User: The target is a DNA-directed RNA polymerase from an Altiarchaeales archaeon, possibly a single domain of it: MEFEFLEKKKGVVEVKFDEKEVAVALSKLLQDSGVDAYWYEPHPLYKDVRLHVEGDDAMADLKKAVTGLDKTWKQFSKELSAKLK

The starting binder is this nanobody: QVQLVESGGGLVQAGGSLTLSCVASGRPVRRLAVGWFRQAPGKEREFVAAIIGRRRVTNYADSVKGRFTISRDDAKNTVYLQMNSLKPEETAVYYCAADLYGVIFWDADSYSYWGQGTQVTVSS

A model of the two together, with the target as the first chain:
């Protein structure tokens, strides 16, 4: 997975990803926590999926959502490993 | 729970103009992706135009570029489609569609909420 910041300001962050799944997941986590966020794919056939985040501290919101996604994945991996023996 | 109600359809002569409206409820339109699709009898639903987010990022089907304009009035929670230089082959039911999280602009399956449609008929 690769990413690039298209905008990085106090009140706005926009990130370009080469995969949709992470942008979709982060958009949902951000919105569930009350943050103004959305994703979009501007052009077919390119690895260009964009996540847009707005708020008082959009970068902090994004970092918290990334941390939350990482924790969820780590907990799932732990539970799966225990059940598979 | 987003609800969408289209209006503004009707009969117009070729070369004429119409403005379609899509009134959203349940969520501010600035926090939605909103698109217009159309479906002629016996055909698949076709992408027309979309607008998303505070930055009003827009996308248009090639067939309507330069003639149609999508816009948004956040105070009225309404998205508009201005259609100019209408052609008889643009006769269709026009649908407003939306999503909470994000969309692939041209892909109807990425939109979770749909209006009931408004008929546009362009006579020769």
């Amino acid at each position: 997975m690769e990413f690039e910041f298209l905008e990085k300001k106090k009140g706005v962050v926009e990130v370009k990803f080469d995969e949709k799944e992470v942008a979709v997941a982060l958009s949902k986590l951000l919105q569930d926590s009350g943050v103004d966020a959305y994703w979009y794919e501007p052009h077919p056939l390119y690895k260009d999926v964009r996540l847009h985040v707005e708020g008082d501290d959009a970068m902090a919101d994004l970092k918290k959502a990334v941390t939350g996604l990482d924790k969820t994945w780590k907990q799932f991996s732990k539970e799966l490993s225990a059940k598979l023996k | 729970q987003v609800q969408l109600v289209e209006s503004g359809g009707g009969l117009v002569q070729a070369g004429g103009s119409l403005t379609l409206s899509c009134v959203a409820s349940g969520r501010p339109v600035r926090r939605l992706a909103v698109g217009w699709f159309r479906q002629a009898p016996g055909k698949e639903r076709e992408f027309v135009a979309a607008i998303i987010g505070r930055r009003r990022v827009t996308n248009y089907a090639d067939s309507v570029k330069g003639r149609f304009t999508i816009s948004r009035d956040d105070a009225k929670n309404t998205v508009y489609l201005q259609m100019n230089s209408l052609k008889p082959e643009e006769t269709a039911v026009y649908y407003c569609a939306a999503d909470l999280y994000g969309v692939i602009f041209w892909d109807a399956d990425s939109y979770s909420y749909w209006g009931q449609g408004t008929q546009v008929t362009v006579s020769s």

Where do they meet?

Expert: The site centres on the target's strand from Y38 to E41. The nanobody's CDR3 pairs with this strand, backbone to backbone, and reaches the target's helix at S27, K28 and Q31 and its loop from P42 to P44. CDR2 covers target Y38 and Y40 and meets the acidic E7 and D36, while CDR1 touches target Q31 and D36. Numbering is sequential along each chain, with no antibody scheme. All structures and outcomes here are computational predictions, not assay measurements.

User: What does R55D do to the starting design?

Expert: The modelled interaction gets weaker. In the parent, meaning the best design so far, R55 in CDR2 forms a salt bridge with target E7 and lies against V12 and H52. The new design cannot be placed reliably, so its contacts are unknown, but aspartate would put a negative charge near an acidic partner, probably replacing attraction with repulsion.

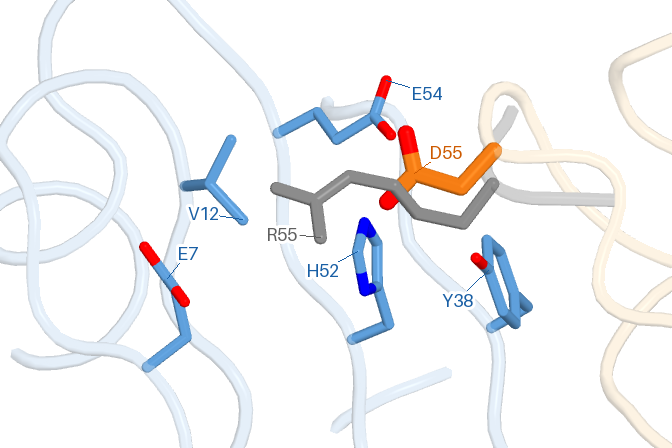
R55D is shown with the old side chain in gray, the new one in orange, and target E7, V12, Y38, H52 and E54 in blue. In every panel, a dashed line is a polar contact in that particular model; some don't hold up in repeat predictions, and the text doesn't count them.

User: What about I52S?

Expert: It is expected to hurt badly. The parent's I52, also in CDR2, rests against target Y38 and Y40. Serine is smaller and polar, and would plausibly leave those aromatic rings poorly covered. That is an inference, since the model finds no dependable arrangement for this design.

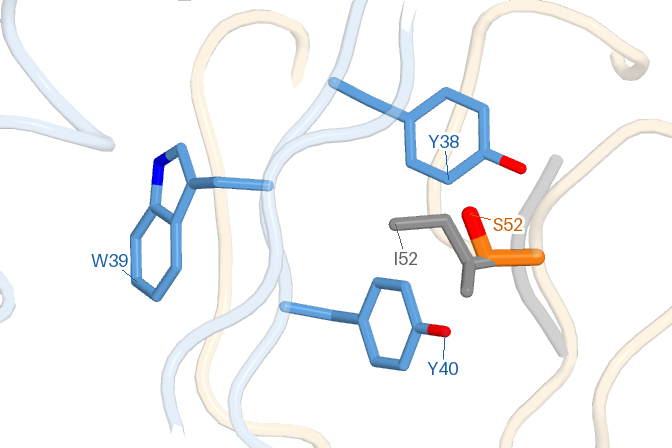
I52S is laid onto the parent's pose beside target Y38, W39 and Y40.

User: How does Y101M+G102Y fare?

Expert: By the model, this design is much less likely to bind. In CDR3, Y101 lies against target K28 and Q31, with hydrogen bonds involving backbone to S27 and W39, while G102 just grazes W39. Methionine removes a ring, and tyrosine adds bulk where there may be little room. The new placement is uncertain, and either change could be responsible.

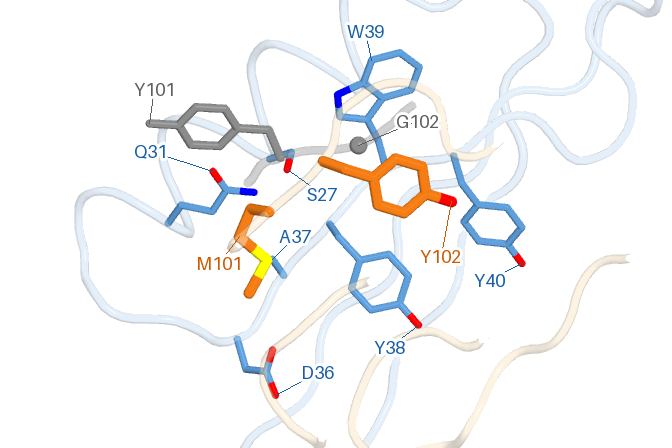
Y101M+G102Y appears with target S27, Q31 and the stretch from D36 to Y40.

User: And R27H, in CDR1?

Expert: Predicted binding weakens. The binder's R27 hydrogen-bonds to Q31 on the target helix. Histidine can form hydrogen bonds too, but it is shorter and less flexible, so it may not reach. The resulting complex is too uncertain to check this.

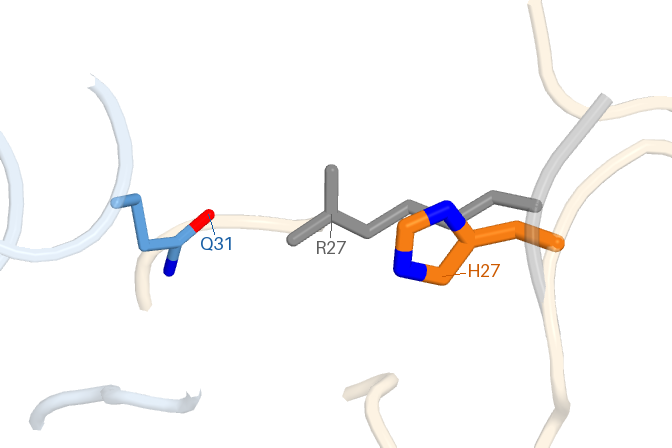
R27H is drawn next to target Q31.

User: What happens with Y101L+I104L?

Expert: The modelled interaction gets far weaker. The parent's Y101 leans on the target helix, and its I104 sits against target W39 and E41. Leucine removes the aromatic ring at the first position and shifts the side chain's branch point at the second. Nonpolar character alone seems insufficient, but there is no trustworthy structure, and the two effects cannot be separated.

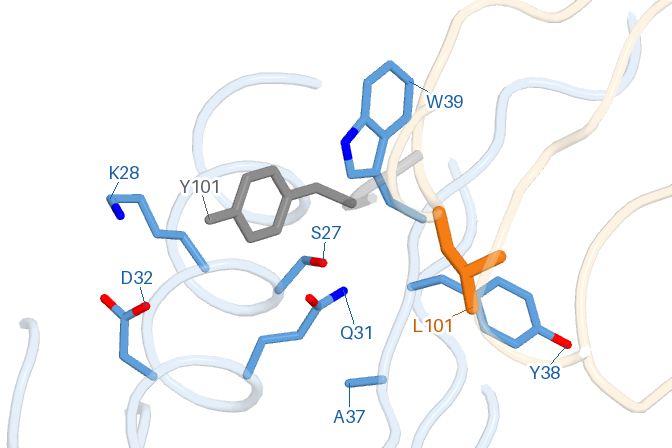
Y101L is overlaid on the parent's pose, near target S27, K28, Q31 and W39.

User: What is the effect of R54Y?

Expert: This change is expected to hurt. R54 in CDR2 makes a salt bridge with target D36 and also contacts target E54. Tyrosine offers no positive charge to these two acidic residues, a likely reason for the loss, although its own position is unresolved.

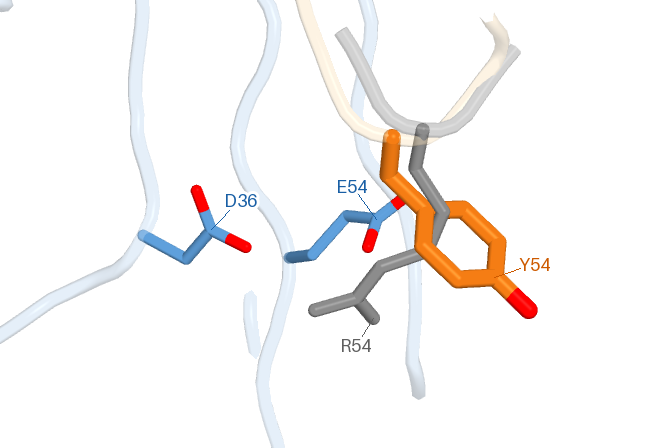
R54Y is shown with target D36 and E54.

User: And R31S?

Expert: The design is less likely to bind, by the model. The binder's R31 in CDR1 touches target D36 without forming a salt bridge. Serine gives up both reach and positive charge, and either might matter; the prediction is too unsettled to say which. The starting design is still the parent.

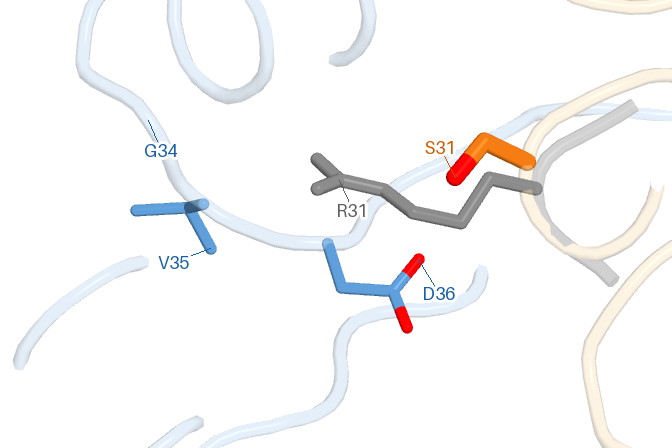
R31S appears beside target G34, V35 and D36.

User: What does V103A+I104S do?

Expert: The modelled interaction gets much stronger, and this design becomes the parent. Like valine, A103 forms backbone hydrogen bonds with target W39 and E41. S104 keeps isoleucine's contact with both residues and adds a hydrogen bond to E41, while the binder's F105 gains a backbone-to-backbone bond with E41. The smaller side chains may let CDR3 pair more fully with the target strand, though neither change can be credited alone.

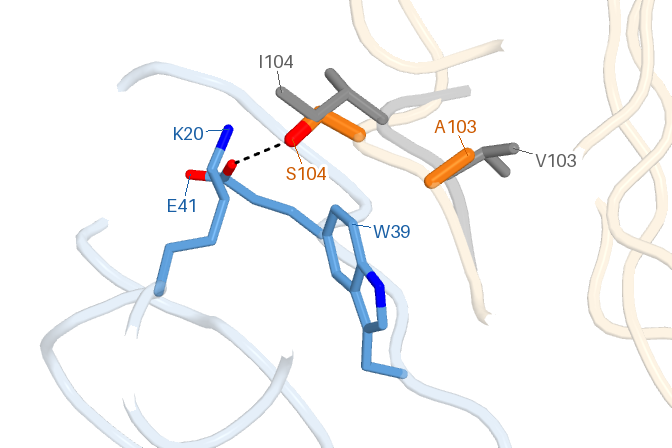
V103A+I104S is drawn with target K20, W39 and E41.

User: How does G53S+S110W compare with that parent?

Expert: The pair is expected to hurt, and is dropped. The binder's G53 and S110 only brush target Y38 and W39, respectively. S53 now rests against Y38 and hydrogen-bonds to it, and W110 reaches target K20, V24 and W39. Meanwhile, the binder's W106 loses contact with target P42. The added contacts do not explain the decline, though that loss may signal a shift in CDR3.

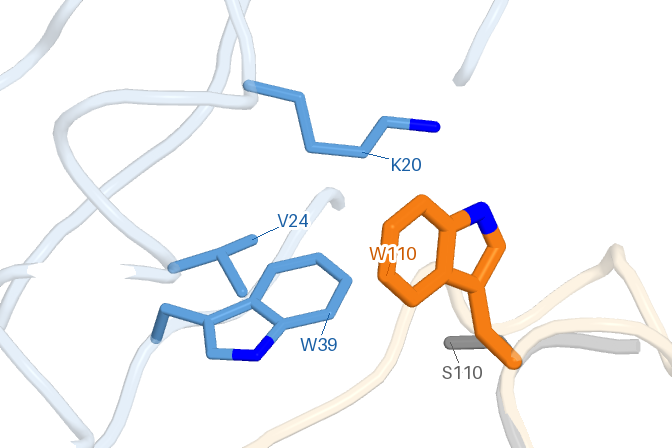
S110W is shown among target K20, V24 and W39.

User: What about Y101W+S104Y?

Expert: Binding becomes far less likely in the model, which cannot settle on a placement. Tryptophan enlarges the ring that meets target K28 and Q31, and tyrosine replaces the small serine bonded to target E41. Crowding at either position could disturb the backbone pairing between them.

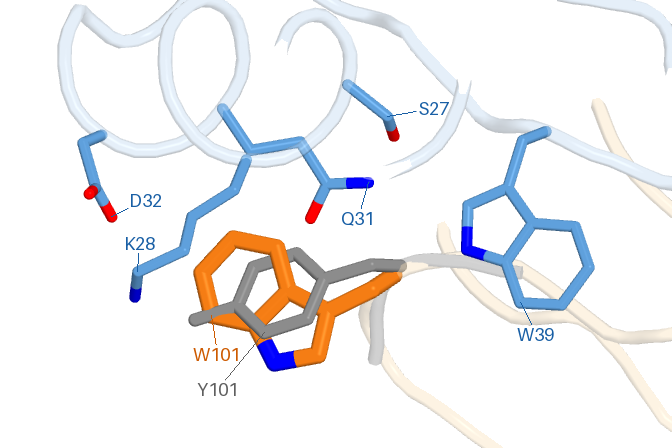
Y101W appears with target S27, K28, Q31, D32 and W39.

User: And F105R?

Expert: The predicted interaction weakens sharply. The parent's F105 lies against target Y40 and P42, with its backbone bonded to E41. Arginine would bring a charge onto this largely nonpolar patch, which probably suits it poorly, though no reliable new contacts are available.

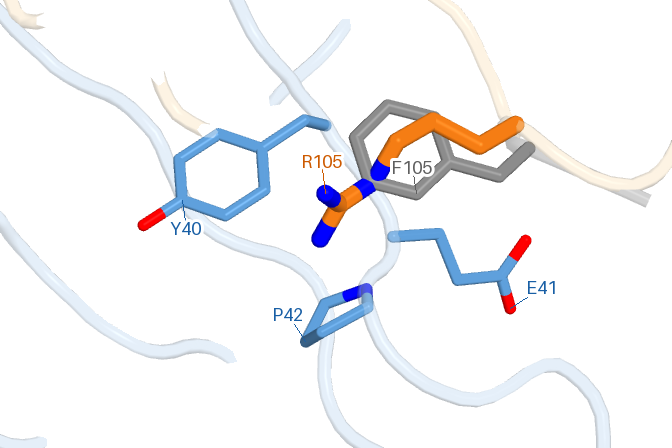
F105R is drawn beside target Y40, E41 and P42.

User: What comes of L100A+S104F?

Expert: These changes are expected to hurt a great deal, and leave the binder's position in doubt. Its L100 bonds to target Q31 through the backbone, which alanine could also do in principle. Phenylalanine removes the binder's S104 hydroxyl and adds a large ring near target W39 and E41. That makes S104F the likelier cause, but this design does not isolate it.

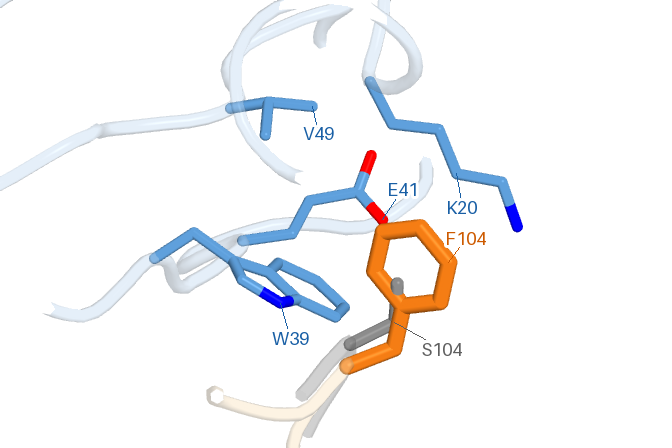
S104F is shown with target K20, W39, E41 and V49.

User: How about F105L?

Expert: Predicted binding is about the same, so the parent keeps F105. Leucine preserves the backbone bond to target E41 and the contact with P42, but not the one with Y40, and the binder's S104 loses contact with target W39. Together with F105R, this suggests that nonpolar character matters more here than an aromatic ring.

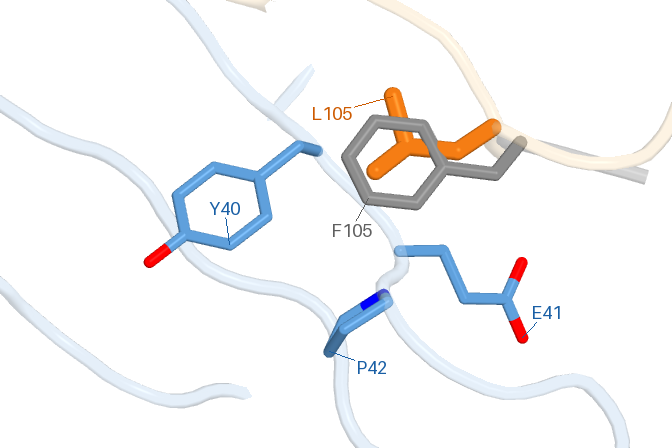
F105L appears next to target Y40, E41 and P42.

User: What does N59L+L100V give?

Expert: The modelled interaction is essentially unchanged, and the pair is not kept. N59 in CDR2 hydrogen-bonds to the backbone of target P42, which leucine merely skims. V100 retains the backbone bond to target Q31, and the binder's R31 gains a salt bridge with target D36. The gain and loss may offset each other.

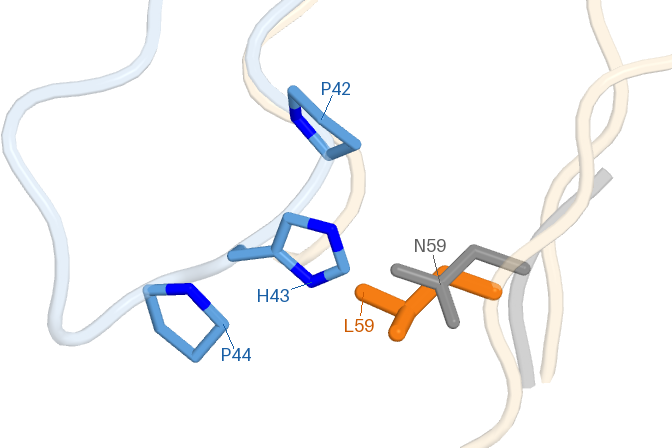
N59L is drawn with target P42, H43 and P44.

User: And S110T?

Expert: It is expected to help, and is carried into the new parent. Serine at this CDR3 position hardly reaches target W39, whereas threonine rests against it, plausibly through its extra methyl group. Elsewhere, the binder's N59 gains a hydrogen bond to target H43 and its Y101 loses the backbone bond to target S27, so the benefit may not be purely local.

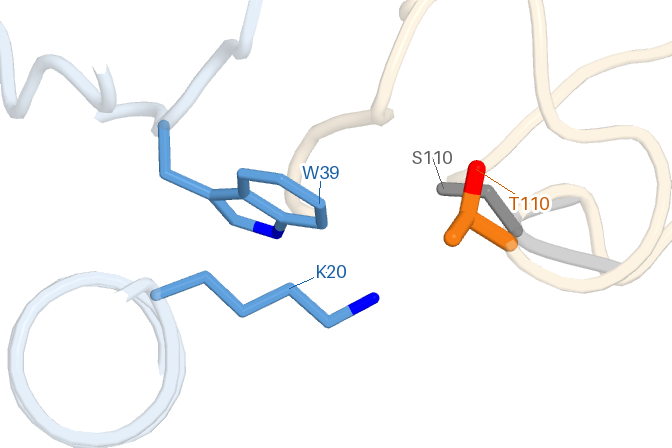
S110T is shown beside target K20 and W39.

User: What happens with S104K?

Expert: The model makes this design much less likely to bind. Lysine still touches target W39 and E41, but serine's hydrogen bond to E41 disappears and no salt bridge replaces it. A short hydroxyl side chain apparently fits this spot better than a long one, even with a complementary charge.

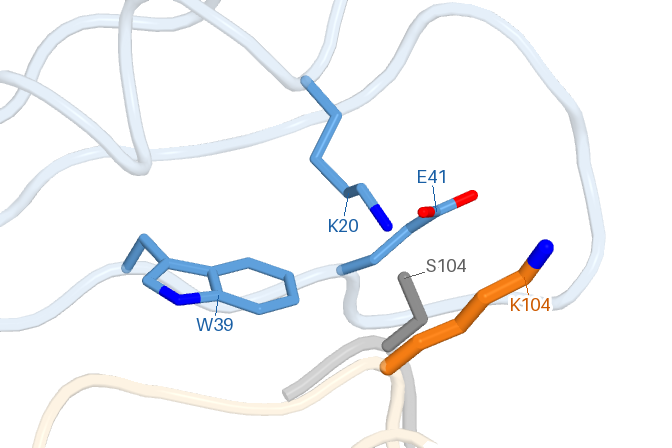
S104K appears with target K20, W39 and E41.

User: And S104G?

Expert: The modelled interaction gets far weaker. Glycine scarcely meets target W39 and E41 and lacks serine's hydrogen bond. The binder also loses the bonds from F105 to target E41 and from N59 to target H43. Its R55 gains a salt bridge with target E54, and its Y101 touches and bonds to target S27, evidently without compensating. Small size alone seems insufficient at 104.

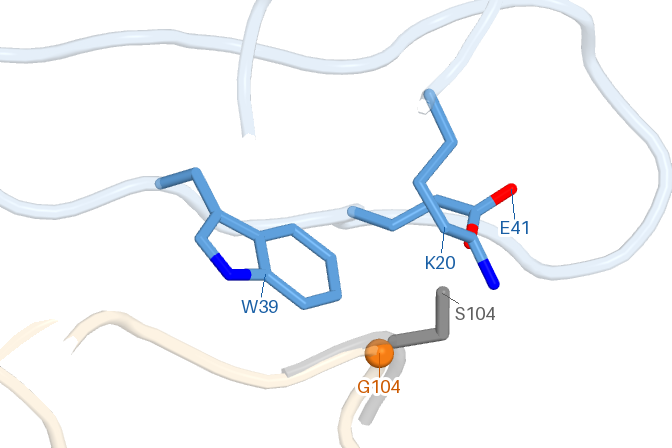
S104G is drawn near target K20, W39 and E41.

User: Which design is best overall?

Expert: It is V103A+I104S+S110T, which has a confidently modelled interface and is predicted to be far more likely to bind than the start: QVQLVESGGGLVQAGGSLTLSCVASGRPVRRLAVGWFRQAPGKEREFVAAIIGRRRVTNYADSVKGRFTISRDDAKNTVYLQMNSLKPEETAVYYCAADLYGASFWDADTYSYWGQGTQVTVSS

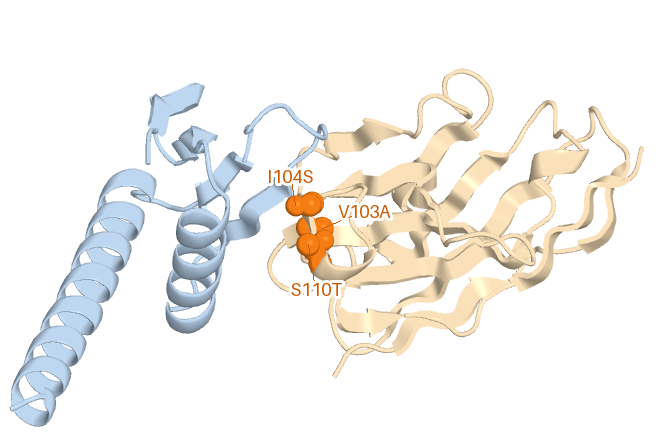
The whole final complex shows the target in pale blue, the binder in pale orange and the side chains changed by V103A+I104S+S110T as orange spheres.

User: What does this target want from a binder?

Expert: The predictions favor a CDR3 whose backbone at 101, 103 and 105 pairs with target W39 and E41. Serine is preferred at 104, apparently because it is both small and able to bond to E41, and alanine accompanies it at 103. Phenylalanine or leucine suits 105, and threonine at 110 adds contact with target W39. The binder's Y101 meets the helix and is safest kept, though it is only ever replaced alongside another change. Its W106 covers the target loop but is untested.

Around that core, the predictions favor a nonpolar I52 against target Y38 and Y40, arginines at binder positions 54 and 55 facing the acidic D36, E54 and E7, and the CDR1 arginines at 27 and 31. They argue against removing those positive charges, or using serine at 52, arginine at 105, or glycine or lysine at 104. Aromatic residues at 104 also look unfavorable, although that evidence comes only from paired changes.